Mutating a minibinder against an FMN reductase-like protein

The surface this binder covers centres on an alanine-rich stretch of helix. On one side lie the start of the target's chain and several charged side chains, and on the other is a loop of glutamate, glycine and proline. The target is an NADPH-dependent FMN reductase-like domain-containing protein from Actinomycetota, possibly just one domain of it.

Target sequence: MTINILAIGGSTRPGSSSEQALRVAGRGAEGAGAKVTYITGRDLMFPIYDTETPDRTESAQKFVAAIAATDGLIISTPGYHGGMSGMIKNALDYIEDLREGPRVYLDGMAVGCISVAYGWQATATTLLQTRVVAHALRAWPTPLGATVNASITKFSADGTTDDESVRTTLETVGRQVEQFATWSRK

Starting binder, 70 residues long: SDDDLDTPDGRDEAARLFDLLMYAIEEQDDDSLKYKYKHFKNSGNRTLLNRMLVAALLQMLKERGLKPPQ

Backbone model:
């Protein structure tokens, strides 16, 4: 049985470092035998989550359906002002629509967490916030989370990096999501 | 709430959700579809989203000529 993982992340800039880091982690999950589907960048630009109306754009509906159908999740966010970007946090707010879904929020699911920022302090605080949000959504954040200091680590357009330590860490995050999903099926 | 599933608007919403879920699962392999069908069918969850996910999984198994597991 192939594990299906949803990978979400990036920024409004096409090919951003947070998107490329996500793709490295996705390759780690694929190397472990998973199939990875991506929703990245502006495909995560939803209206501000609104509790007062059930109206959703098609892209937001597709996102929520993808979350409901996946076996595992990888999140990569840029670090803005000490935490997740507004775009990524807003996308995660849409998981409130699964409060009574097939699983409540992300219950029983592993989540791989990646932060990308300029400066180690920003990567650390952003990673911590991302893991706290995953816990609040009833997920199991993987033991390894990845911090990427964009002032040091560069990515090529194909989502690769010469920084072997960062590459190995990102791939391990993806592998851990697949491993948990495989273990939870037994 | 005005989203009662017994109304025409509620049935239209169910149809849209079904289509989105079909899209979300269409690339999953036969064993994954069978596992999820059994798991979510037997969960006792009666929400619209769960009913449409189970319906989408069943339809996909039928389109592939597979017998749904119990």

Every structure and every verdict on binding here comes from computation rather than experiment. Each variant is made from, and compared with, the best design so far, called the parent. Mutations are always in the binder, and target residues are labelled as such.

Problem: What does Lys36Tyr, in the binder's second helix, do?

Solution: Predicted affinity is far lower. The lysine forms a salt bridge with target Asp71 and a hydrogen bond to the backbone of target Ala69, despite the like charge of target Arg185 nearby. The variant cannot be placed reliably, plausibly because a bulky, neutral ring cannot replace that charge pairing.

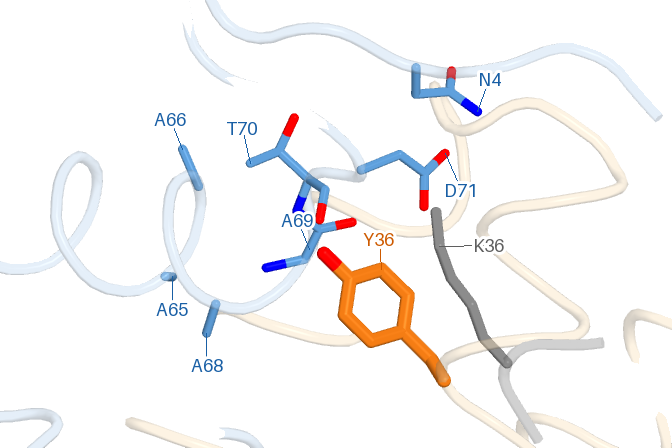
Lys36Tyr overlaid on the parent's pose near target Ala69 and Asp71, with the old side chain gray, the new one orange and target residues blue. In every panel, a dashed line is a polar contact in that particular model; only those that persist from model to model count as bonds in the text.

Problem: How does Asp29Trp, in the loop between the first two helices, fare?

Solution: It ranks far worse. Aspartate hydrogen-bonds to both the backbone and the side chain of target Thr2. Tryptophan lacks its acceptor oxygens and needs much more room, which may be why no dependable bound structure emerges.

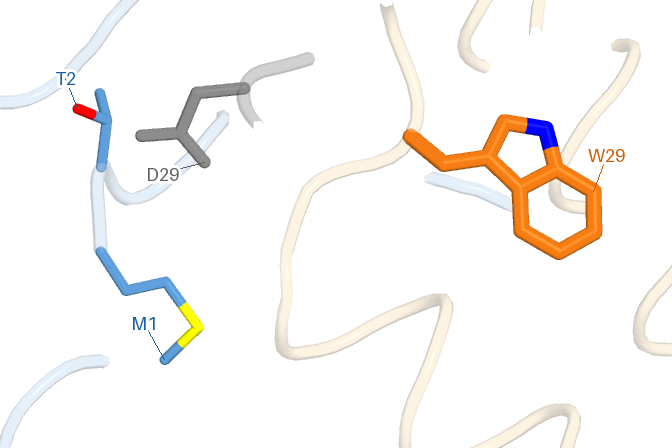
Asp29Trp laid onto the parent's pose beside target Met1 and Thr2.

Problem: Does Phe40Leu, in the second helix, help or hurt?

Solution: It is expected to hurt. Phenylalanine rests against target Pro102, whereas leucine hardly reaches it. Aromatic faces often pair well with proline rings, and the smaller side chain seems unable to fill the gap.

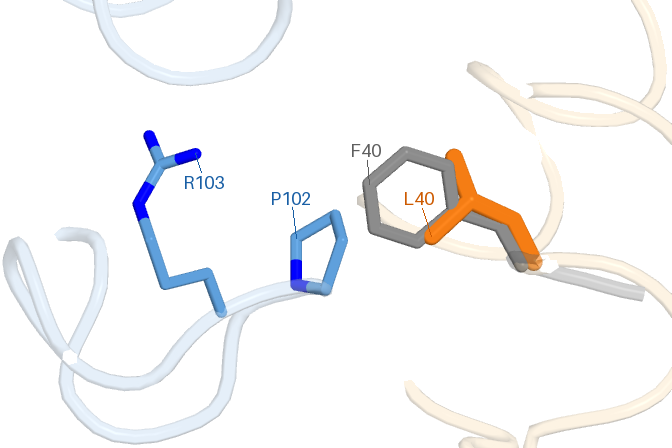
Phe40Leu with target Pro102 and Arg103.

Problem: What follows from Asp31Gly, early in the second helix?

Solution: Predicted affinity decreases sharply. Aspartate lies against target Met1, while the glycine variant's placement is uncertain. Glycine removes the side chain and also tends to loosen helices, so either effect could be responsible.

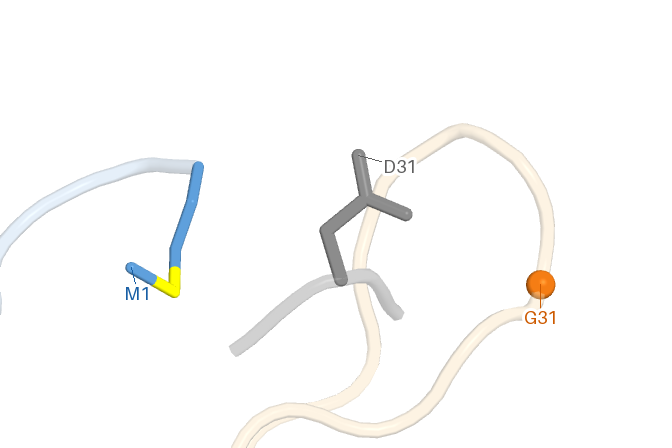
Asp31Gly superimposed on the parent's pose next to target Met1.

Problem: Where does Tyr23Trp, in the first helix, rank?

Solution: It ranks better and becomes the parent. Tyrosine has no consistent contact, but tryptophan reaches target Thr37, Lys62 and Ala66, probably because its larger ring system spans the distance. Other contacts shift too: binder Leu49 gains target Ala68, binder Leu53 loses target Pro102, and binder Asn45 replaces Thr47 in bonding to the backbone of target Glu100.

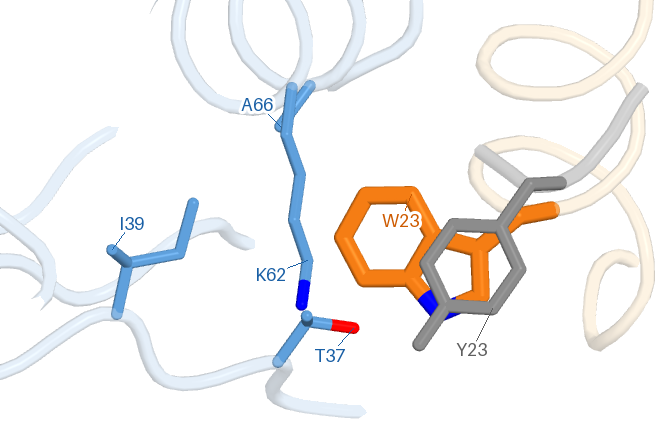
Tyr23Trp among target Thr37, Ile39, Lys62 and Ala66.

Problem: What is the effect of Asn45Asp, in the loop before the third helix?

Solution: It is predicted to impair binding severely. Asparagine touches target Pro102 and hydrogen-bonds to the backbone of target Glu100. The variant finds no convincing position, perhaps because the aspartate side chain cannot donate a hydrogen bond and brings negative charge near a glutamate.

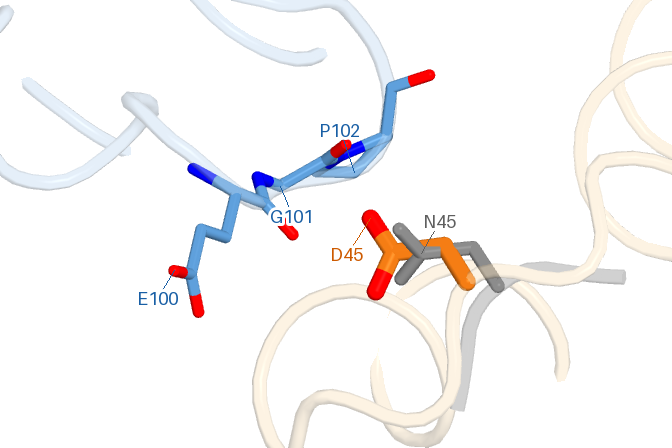
Asn45Asp beside target Glu100, Gly101 and Pro102.

Problem: How does Leu53Phe, in the third helix, compare with the parent?

Solution: Predicted affinity is much higher, and the mutation is kept. Leucine only grazes target Ala68, while phenylalanine settles against target Ala69 and Pro102, apparently filling a nonpolar space between helix and loop. Nearby, binder Thr47 regains its bond to target Glu100, and binder Asn45 moves its own to the backbone of target Pro102.

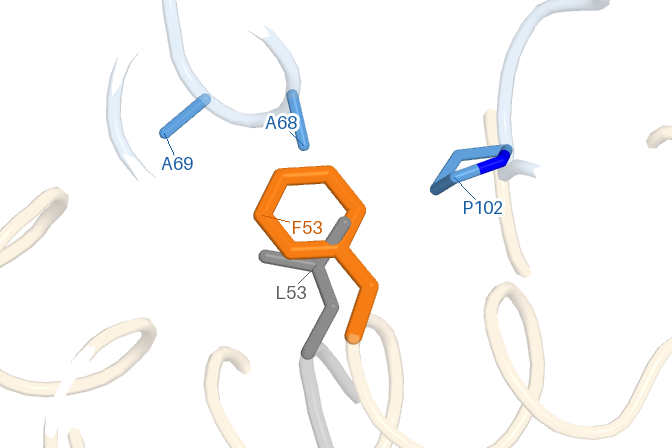
Leu53Phe with target Ala68, Ala69 and Pro102.

Problem: What happens with Glu27His, just after the first helix?

Solution: The variant ranks far worse. Glutamate lies along target Lys35, making a salt bridge and a hydrogen bond through its own backbone. Mostly neutral histidine would forfeit the charge pair, a likely reason the complex cannot be modelled with confidence.

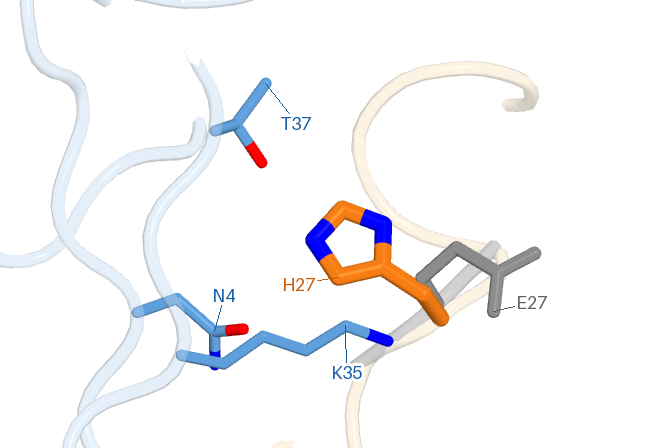
Glu27His overlaid on the parent's pose near target Asn4, Lys35 and Thr37.

Problem: What does Lys36Arg, in the second helix, do?

Solution: Predicted affinity decreases steeply. Arginine keeps the bonds to target Ala69 and Asp71 and, like lysine, sits near target Arg185. Elsewhere, binder Ser32 gains a hydrogen bond to that target arginine, and binder Leu49 loses touch with target Glu100. These modest changes do not explain so large a drop.

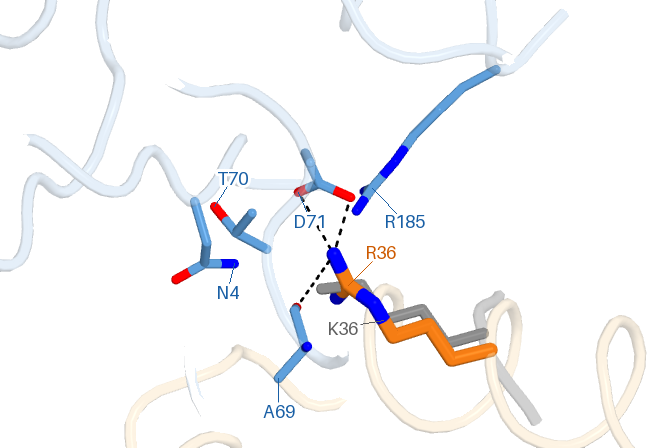
Lys36Arg among target Ala69, Asp71 and Arg185.

Problem: Does Ser32His, one turn earlier in that helix, help or hurt?

Solution: It is expected to hurt badly. Histidine retains serine's hydrogen bond to the backbone of target Thr2, adds one to target Arg185 and touches target Met1 and Ile3. However, binder Asp29 and Asp31 lose packing, and binder Asn45 loses its bond to target Pro102. The ring may win its contacts by displacing others.

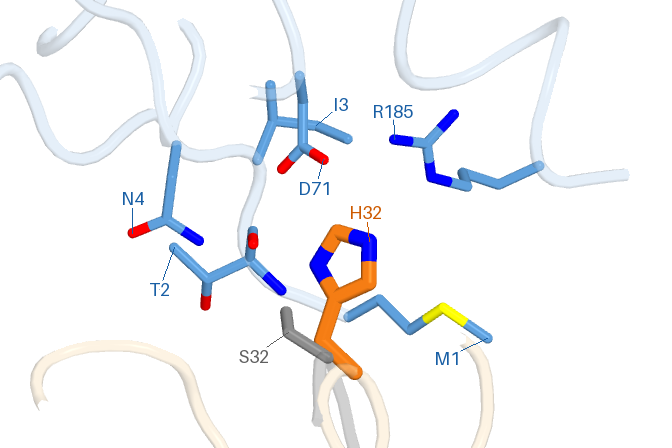
Ser32His with target Met1, Thr2, Ile3 and Arg185.

Problem: How does Tyr35Phe, also in the second helix, fare?

Solution: It ranks about level, so the parent stays. Both rings lean on target Met1 and Arg185, suggesting that the hydroxyl contributes little. Binder Leu49 loses its contact with target Glu100 at no evident cost.

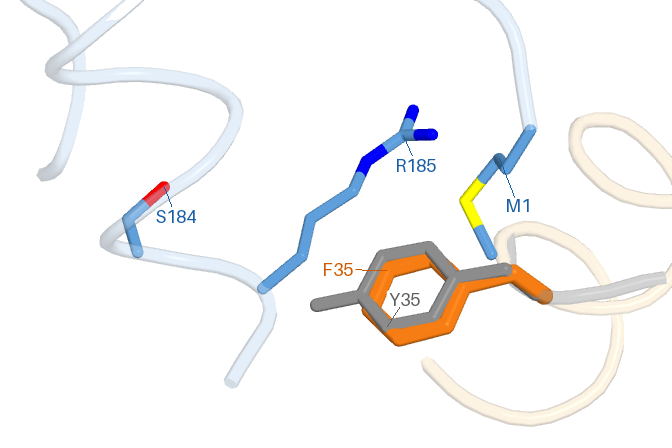
Tyr35Phe beside target Met1, Ser184 and Arg185.

Problem: What follows from Leu21Tyr, in the first helix?

Solution: Predicted affinity increases, making this the new parent. Leucine covers target Ala65, and tyrosine extends that coverage to target Ala68. Small alanine side chains leave a shallow surface that probably suits a broad ring. Among other shifts, binder Trp23 loses target Ala66, and binder Asp2 no longer sits near the like charge of target Glu100.

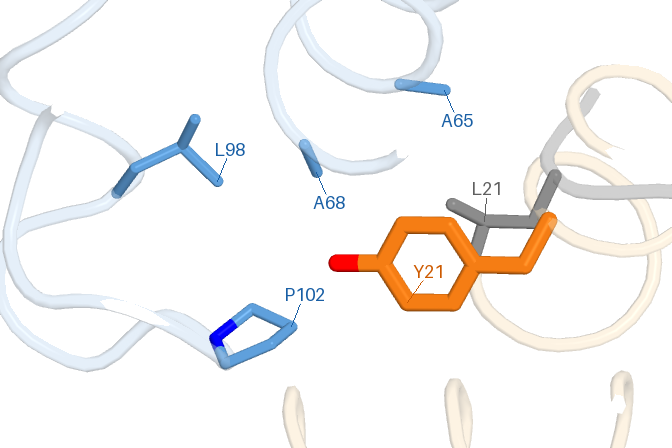
Leu21Tyr with target Ala65, Ala68, Leu98 and Pro102.

Problem: Where does Ile25Thr, late in the first helix, rank?

Solution: It roughly ties with the parent and is not kept. Either side chain merely brushes target Ala69, so the interface appears to depend little on the difference.

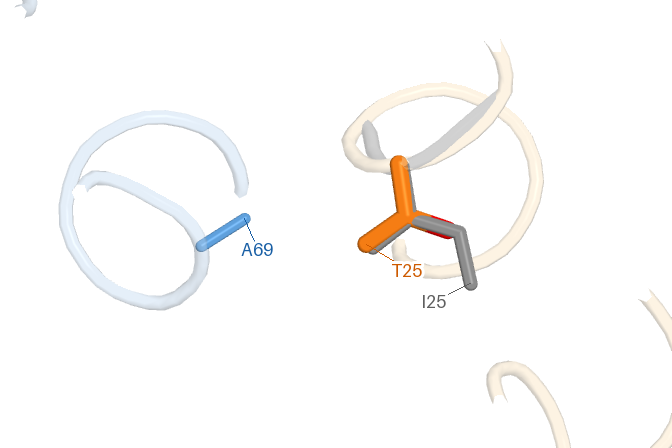
Ile25Thr next to target Ala69.

Problem: What is the effect of Phe53His, in the third helix?

Solution: It is predicted to impair binding greatly. Phenylalanine covers target Ala69 and Pro102, whereas the histidine variant has no trustworthy placement. Together with the leucine result, this suggests that the site prefers a ring that is both large and nonpolar.

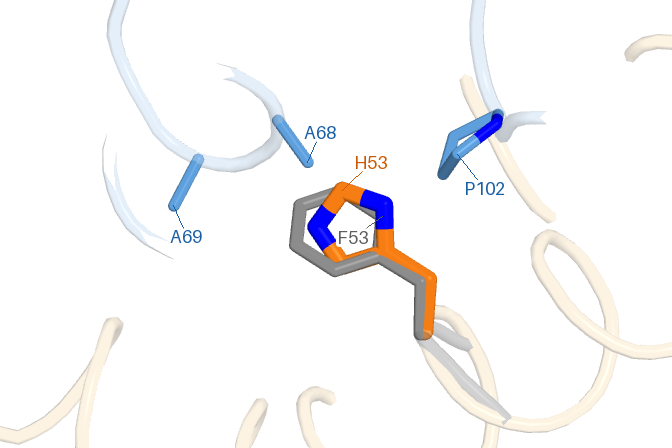
Phe53His laid onto the parent's pose near target Ala68, Ala69 and Pro102.

Problem: What happens with Arg16Glu, a charge reversal in the first helix?

Solution: Predicted affinity is essentially unchanged, and arginine stays. Its hydrogen bond to target Gln61 gives way to a glancing contact. That bond may be worth little because water can satisfy both partners instead.

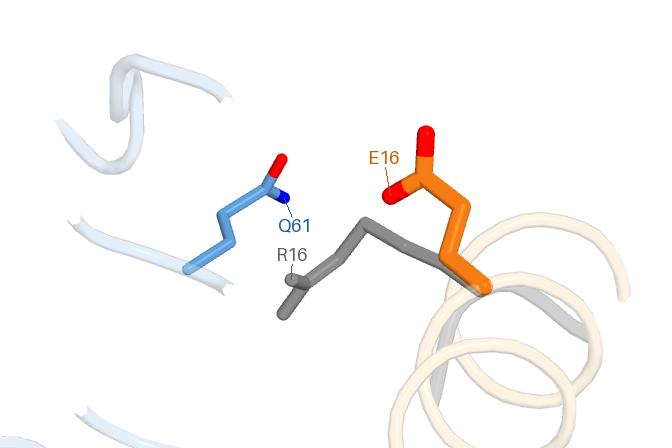
Arg16Glu beside target Gln61.

Problem: How does Lys36Leu, in the second helix, compare with the parent?

Solution: Predicted affinity is far lower. Leucine gives up the salt bridge to target Asp71 and scarcely meets that residue or target Ala69 and Arg185. Binder Ser32 also loses its bond to target Thr2. Removing the repulsion from target Arg185 seems poor compensation.

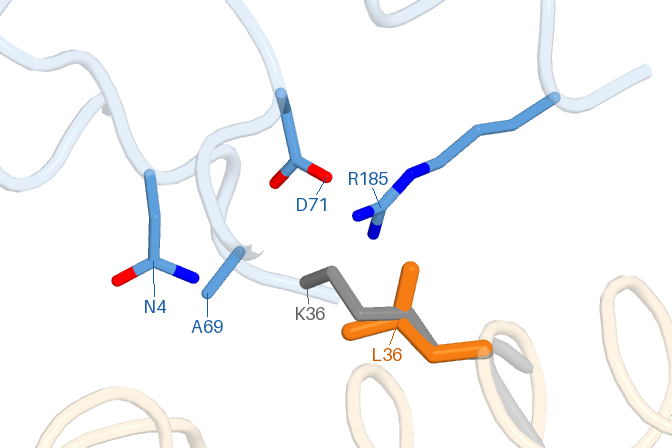
Lys36Leu among target Asn4, Ala69, Asp71 and Arg185.

Problem: What does Lys36Tyr do in the current parent?

Solution: It ranks far worse, as it does in the starting design. Tyrosine cannot form lysine's salt bridge with target Asp71, and the bound arrangement is again uncertain. Better packing elsewhere apparently does not make the lysine dispensable.

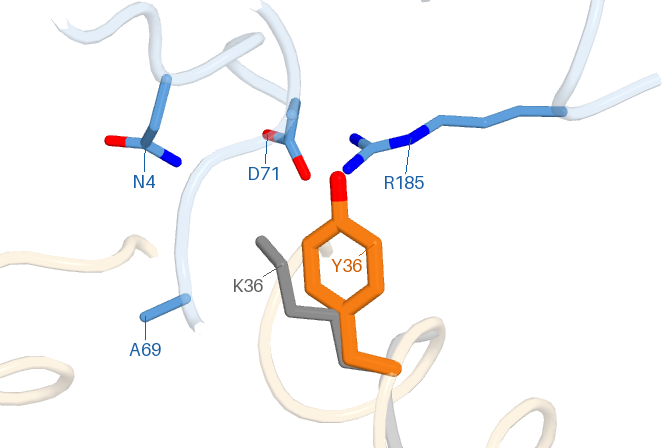
Lys36Tyr superimposed on the parent's pose near target Ala69, Asp71 and Arg185.

Problem: Does Tyr21Gln, in the first helix, help or hurt?

Solution: It is expected to hurt, so tyrosine remains. The ring lies across target Ala65 and Ala68, while glutamine makes no lasting contact. A flexible, polar side chain is probably a poor match for those methyl groups.

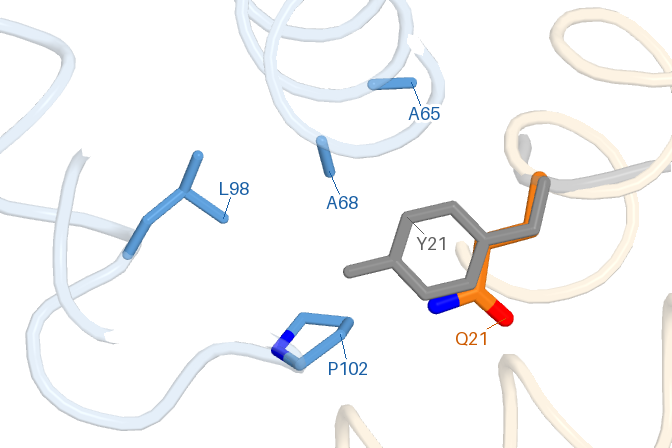
Tyr21Gln with target Ala65, Ala68, Leu98 and Pro102.

The best design overall is Leu21Tyr + Tyr23Trp + Leu53Phe. It ranks far better than the start, and its interface is predicted with confidence.

Final binder: SDDDLDTPDGRDEAARLFDLYMWAIEEQDDDSLKYKYKHFKNSGNRTLLNRMFVAALLQMLKERGLKPPQ

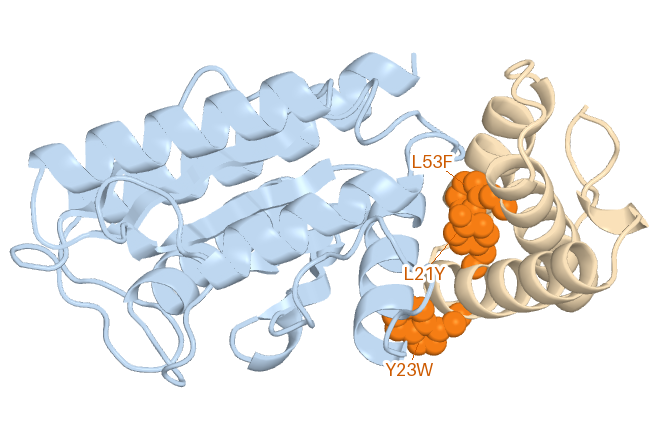
The final complex, with the target pale blue, the binder pale orange and the side chains of Leu21Tyr + Tyr23Trp + Leu53Phe as orange spheres.

The predictions favor broad aromatic side chains over the target's helix and neighbouring proline. Binder Tyr21 covers target Ala65 and Ala68, binder Trp23 meets target Lys62, and binder Phe40 rests on target Pro102. Binder Phe53, which brings the largest predicted gain, spans target Ala69 and Pro102. The smaller or more polar alternatives tried at these positions all rank worse.

Around that packing, the predictions favor specific polar residues: binder Lys36 facing target Asp71, binder Glu27 beside target Lys35, binder Asp29, Asp31 and a small Ser32 at the start of the target chain, and a neutral binder Asn45 against the backbone of the target's proline loop. Binder positions 16, 25 and 35 tolerate the substitutions tried. The changes to avoid are bulk at 29 or 32, histidine at 27, glycine at 31, negative charge at 45, and replacing the lysine at 36, even with arginine.